# A nanobody against a VRR-NUC domain, mutation by mutation

The surface covered by this nanobody lay toward the C-terminal end of its target, a VRR-NUC domain-containing protein from Candidatus Magasanikbacteria. Two helices flanked a short stretch of strand, presenting aromatic and aliphatic side chains among charged ones.

Target sequence: MRPKSLKEKQIRQQVISYIKMKGYFWWYNLQGLGCFLGLPDIFLLCKGQLLGIEFKTEKGMQSDMQKNFEQLFGEHGGLYYVVRKLEDFLEIEKIFNYKIWRKSSISKSTS

Starting nanobody: QVQLVESGGGLVQPGRSLRLSCAASGYTLKFKQIAWYRQAPGKQRELVASITNGGSTYYADSVKGRFTISRDNGKNTVYLQMNSLKPEDTAVYYCNVFLRGYWGQGTQVTVSS

All structures and binding outcomes here came from computation, with none measured. Numbering runs sequentially along each chain and follows no antibody scheme. Each round mutated the incumbent, the best design up to that point.

## Round 1: T to M at position 52, F to W at position 98

Binder T52 in CDR2 rested on target L79, and F98 in CDR3 lay against target Y81, E91, I92 and I95. The mutations rendered the binder far less potent in the prediction. No reliable pose emerged. Either larger side chain may have crowded this mostly hydrophobic patch.

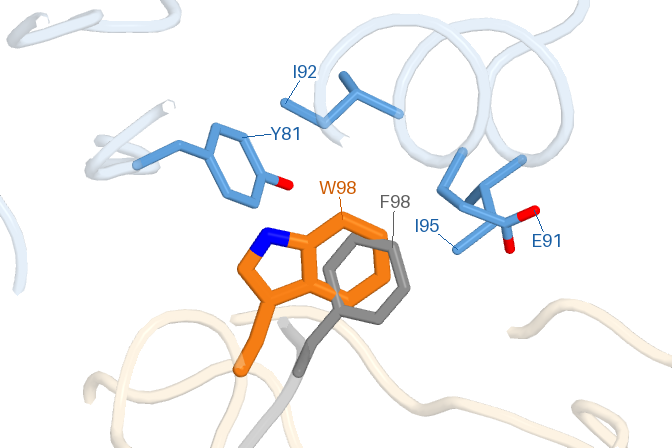
F to W at position 98, overlaid on the earlier pose near Y81, I92 and I95, with the old side chain gray, the new orange and target residues blue. Throughout, dashed lines are the polar contacts of just the one model drawn; the discussion ignores those that don't recur across predictions.

## Round 2: F to S at position 31, K to Y at 32, Q to Y at 33

In CDR1, F31 touched target G74 and E75, K32 formed a salt bridge with target E70, and Q33 lay against and hydrogen-bonded to target Y81. With these mutations, predicted association deteriorated sharply. The binder could not be placed with confidence, perhaps because an aromatic contact and a charge pair vanished together.

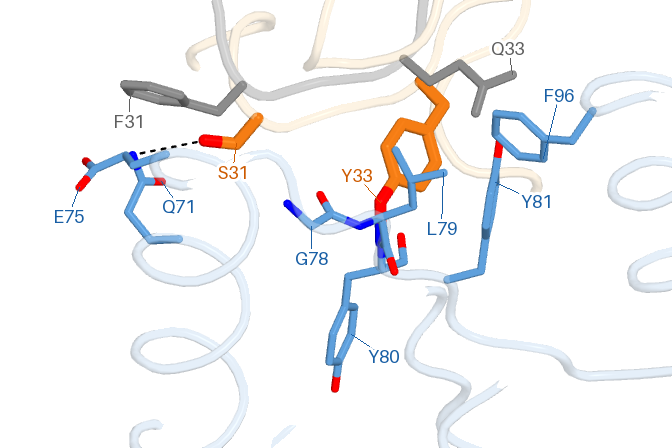
Q to Y at position 33 and F to S at 31, near target E75, L79 and Y81.

## Round 3: F to S at position 31, Q to M at 33, N to Y at 53

Binder F31 and Q33 met the target helix and Y81, while N53 in CDR2 hydrogen-bonded to the backbone of target G74 and G78. In silico, the mutations lowered affinity greatly and gave no dependable pose. Losing both amides may have left polar target groups without partners.

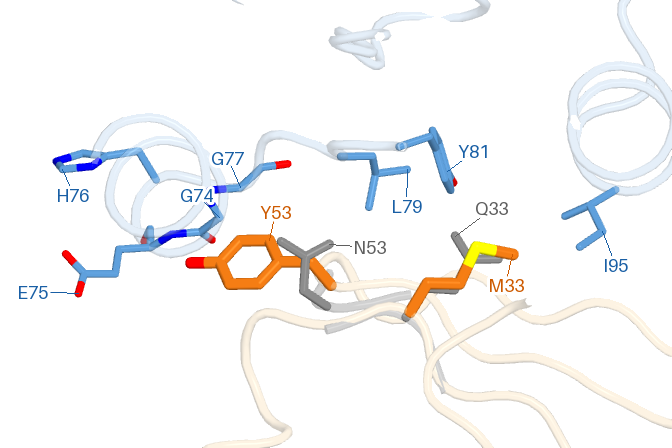
Q to M at position 33 and N to Y at 53, overlaid on the earlier pose near target G74, L79 and Y81.

## Round 4: F to R at position 31, Q to F at 33, N to L at 53

The same three binder residues, facing target G74, E75, G78 and Y81, took different replacements. These left a much weaker predicted binder, its position uncertain. Phenylalanine and leucine side chains cannot make the amides' hydrogen bonds, although no single mutation could be blamed.

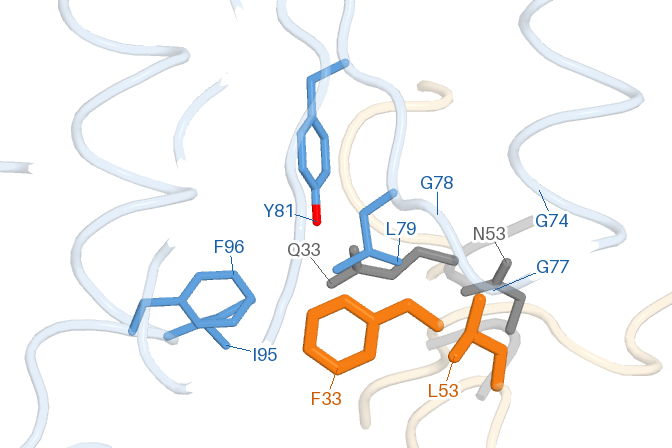
N to L at position 53 and Q to F at 33, near target G74, G78 and Y81.

## Round 5: F to T at position 31, Y to E at 58

Binder F31 covered target G74 and E75, and Y58 in CDR2 leaned on target K94 and I95. The pair weakened predicted affinity, and no trustworthy pose resulted. Glutamate might complement a lysine, but the loss of two aromatic surfaces probably counted for more.

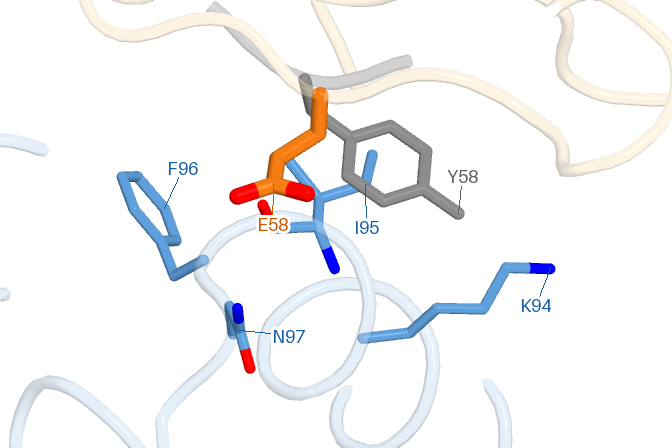
Y to E at position 58, near target K94 and I95.

## Round 6: F to G at position 98

Binder F98 spanned target Y81, E91, I92 and I95. Removing its side chain rendered the binder far less potent in the model, with no settled pose. Glycine presumably left a hydrophobic gap and loosened CDR3.

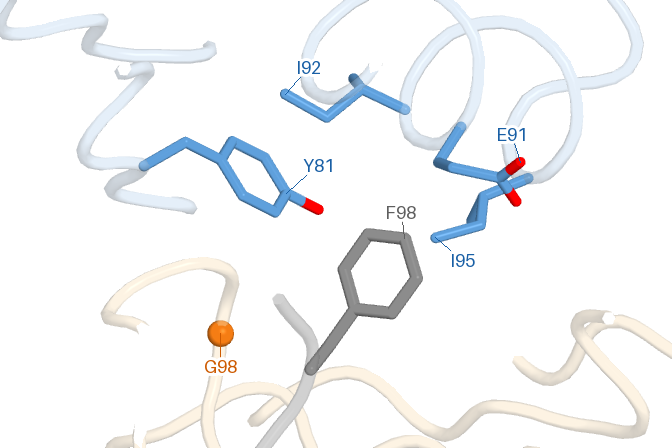
F to G at position 98, near target Y81, E91, I92 and I95.

## Round 7: Q to T at position 33

Binder Q33 pressed against target Y81 and hydrogen-bonded to it. With threonine, predicted association improved greatly, and this variant became the incumbent.

T33 kept both interactions. Elsewhere, binder Y37 gained a hydrogen bond to target E91, while binder R100 gained one to target Q62 and a salt bridge with E70. The shorter, less flexible side chain may have let the surfaces settle together more favorably.

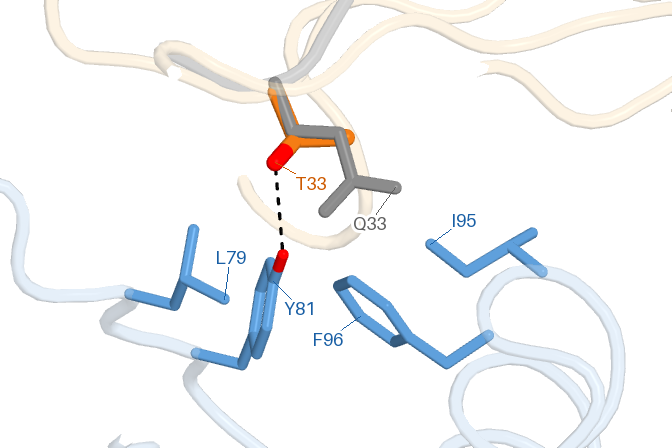
Q to T at position 33, near target L79, Y81 and I95.

## Round 8: F to Y at position 31

Binder F31 sat on target G74 and E75. In silico, the added hydroxyl left affinity about the same, so the incumbent stayed. Y31 also reached target Q71, and binder R100 touched target V82, without evident benefit. Either ring apparently suited this helix face.

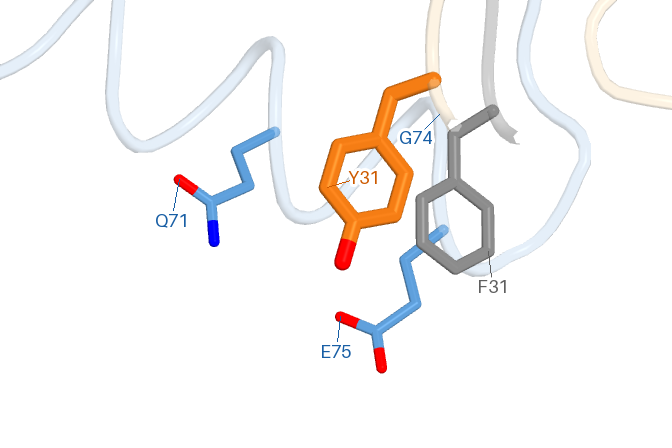
F to Y at position 31, near target Q71, G74 and E75.

## Round 9: Y to H at position 58, L to A at 99

Binder Y58 contacted target K94 and I95, and L99 in CDR3 nestled against target Y81, D88 and I92. The mutations left a far weaker predicted binder that lacked a credible pose. Both reduced nonpolar surface, and either could have been responsible.

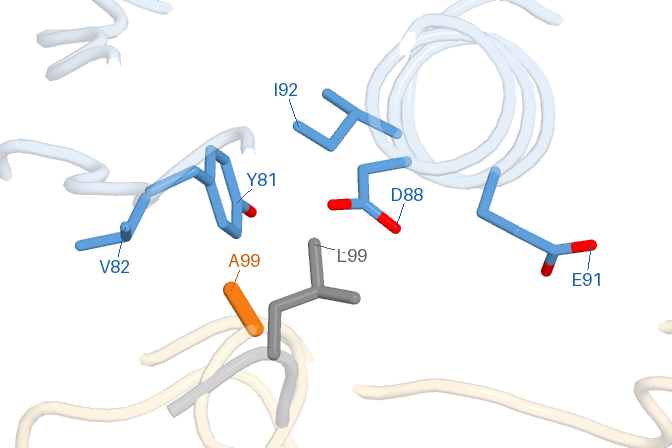
L to A at position 99, near target Y81, D88 and I92.

## Round 10: F to I at position 98

Binder F98 still lay across target Y81, E91, I92 and I95. Isoleucine weakened predicted affinity. It kept the other contacts but lost I92, while binder S50 gained contact with target I95. A branched aliphatic group apparently filled the site less well than a flat ring.

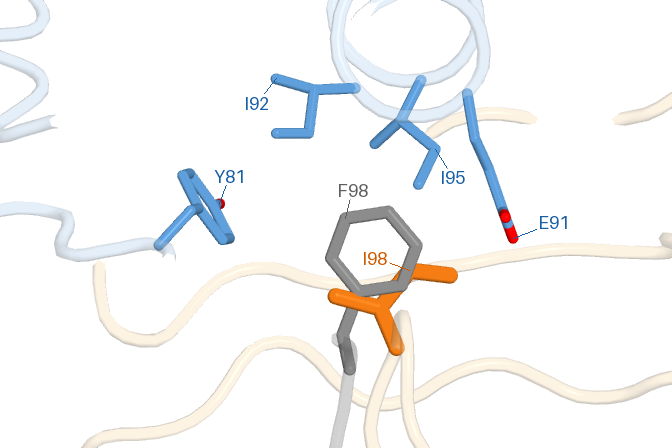
F to I at position 98, near target Y81, E91, I92 and I95.

## Round 11: F to T at position 31, T to I at 33, L to E at 99

Binder F31 faced target G74 and E75, T33 bonded to target Y81, and L99 touched target Y81, D88 and I92. The mutations rendered the binder much less potent by prediction, with no convincing pose. A ring and a hydrogen bond were forfeited, and the new glutamate may have been repelled by D88.

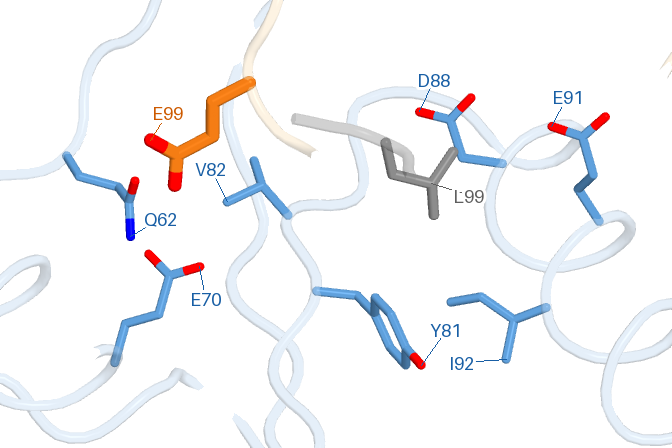
L to E at position 99, overlaid on the earlier pose near target Y81, D88 and I92.

## Round 12: T to Y at position 33

Binder T33 fitted against target Y81 and hydrogen-bonded to it. With tyrosine, modelled association deteriorated severely and the pose became uncertain. Since both glutamine and threonine had been accommodated, the ring was probably too bulky to position its hydroxyl usefully.

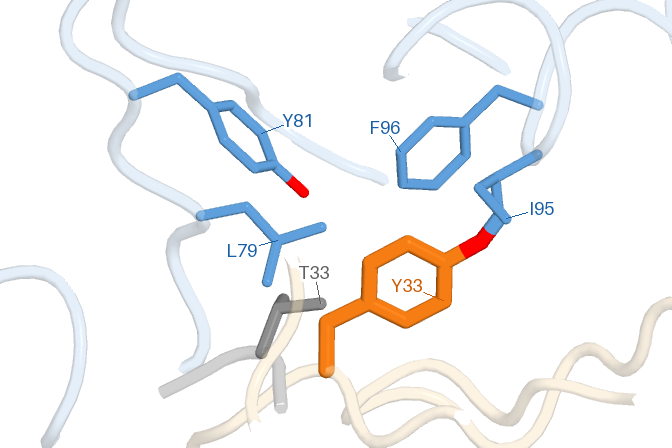
T to Y at position 33, near target L79, Y81 and I95.

## Round 13: G to L at position 54, S to T at 56, G to R at 101

Binder G54 in CDR2 and G101 in CDR3 had no lasting target contacts, and S56 in CDR2 only grazed target Q49. In silico, the mutations raised affinity, and all three passed into a new incumbent.

L54 lay against target G77 and L79, while T56 still just brushed Q49. R101 formed a salt bridge with target E58 and touched R84, despite their like charges. The polar bonds that binder Y37 and R100 had gained in round 7 disappeared. The added contacts plausibly outweighed that loss, though their separate contributions were unknown.

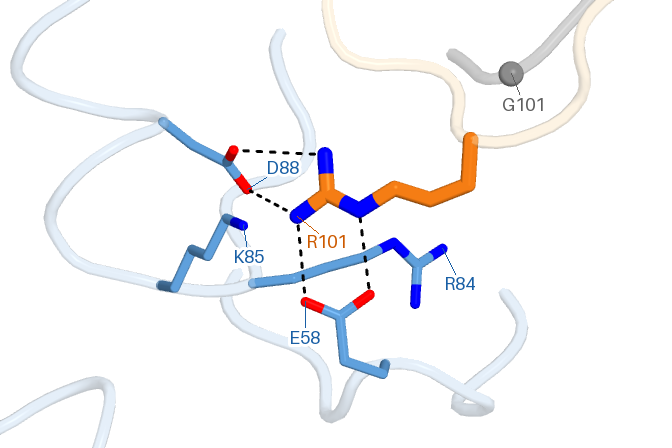
G to R at position 101, near target E58, R84, K85 and D88.

## Round 14: Y to D at position 58, L to I at 99

Binder Y58 rested on target K94 and I95, and L99 on target Y81, D88 and I92. The pair left a much weaker binder in the computation. D58 scarcely reached I95, and I99 merely grazed target V82. Aspartate was probably too short, and isoleucine's earlier branch may have spoiled the fit.

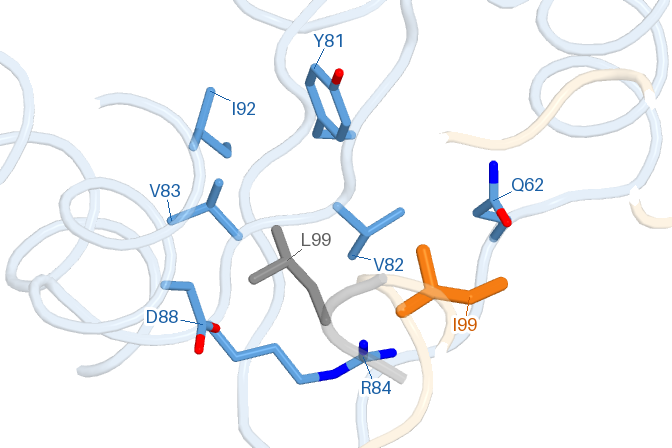
L to I at position 99, near target Y81, V82, D88 and I92.

## Round 15: K to S at position 30, F to Y at 31

In CDR1, K30 made no consistent target contact, while F31 touched target G74 and E75. The pair improved predicted affinity and was adopted into the incumbent.

S30 also made no steady contact, and Y31 lay on target E70, Q71 and G74. Tyrosine alone had been neutral in an earlier background, so the gain could have come from serine, the combination or the changed context. The contacts did not settle this.

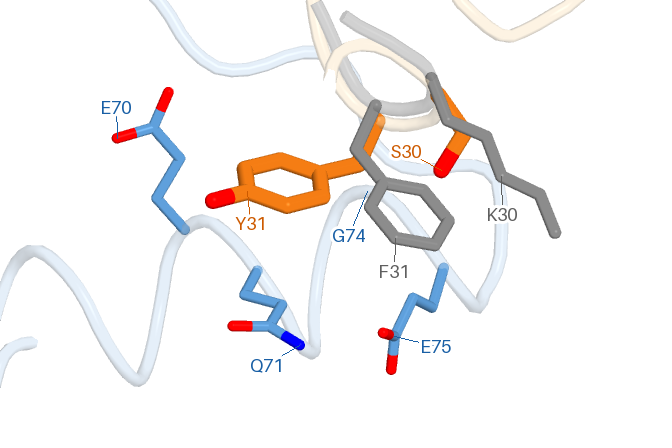
F to Y at position 31 and K to S at 30, near target E70, Q71, G74 and E75.

## Round 16: Y to F at position 31, T to S at 56, L to W at 99

Binder Y31 covered target E70, Q71 and G74, T56 skimmed target Q49, and L99 met target Y81, D88 and I92. The mutations rendered the binder far less potent in the prediction.

F31 and S56 preserved those contacts, and binder Y37 regained its bond to target E91, but W99 touched only target V82. Tryptophan's failure to occupy the leucine site was the likeliest cause, though it was not tested alone.

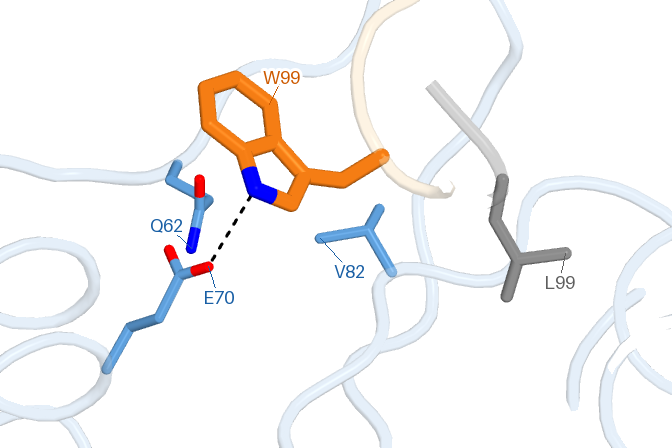
L to W at position 99, with the old binder overlaid on the new pose, near target Q62, E70 and V82.

## The resulting design

The best design came from round 15. It carried S30, Y31, T33, L54, T56 and R101, had a confidently modelled interface, and was predicted to bind far better than the start.

Final nanobody: QVQLVESGGGLVQPGRSLRLSCAASGYTLSYKTIAWYRQAPGKQRELVASITNLGTTYYADSVKGRFTISRDNGKNTVYLQMNSLKPEDTAVYYCNVFLRRYWGQGTQVTVSS

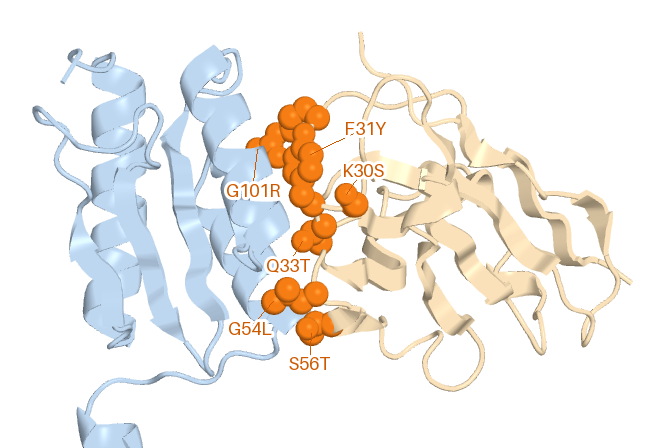
The final complex, with the target pale blue, the binder pale orange and side chains differing from the start as orange spheres.

## What this target asked of a binder

The predictions favored a closely fitted core around target Y81, I92 and I95. Binder position 33 did best with a small hydrogen-bonding threonine, and position 98 with phenylalanine. Leucine at 99 and tyrosine at 58 completed the hydrophobic cover, although both were replaced only alongside other mutations.

Around this core, the favored design kept an aromatic ring at 31, lysine at 32 for target E70, threonine at 52 against target L79 and F96, and asparagine at 53 for the exposed glycine backbone. Leucine at 54 extended the nonpolar contact, and arginine at 101 ultimately paired with target E58 and D88, despite nearby K85.

The predictions argued against tyrosine at 33 and smaller side chains at 98. With less certainty, they also disfavored acids at 58 or 99, tryptophan at 98 or 99, and hydrophobic replacements for the hydrogen-bonding residues at 33 and 53.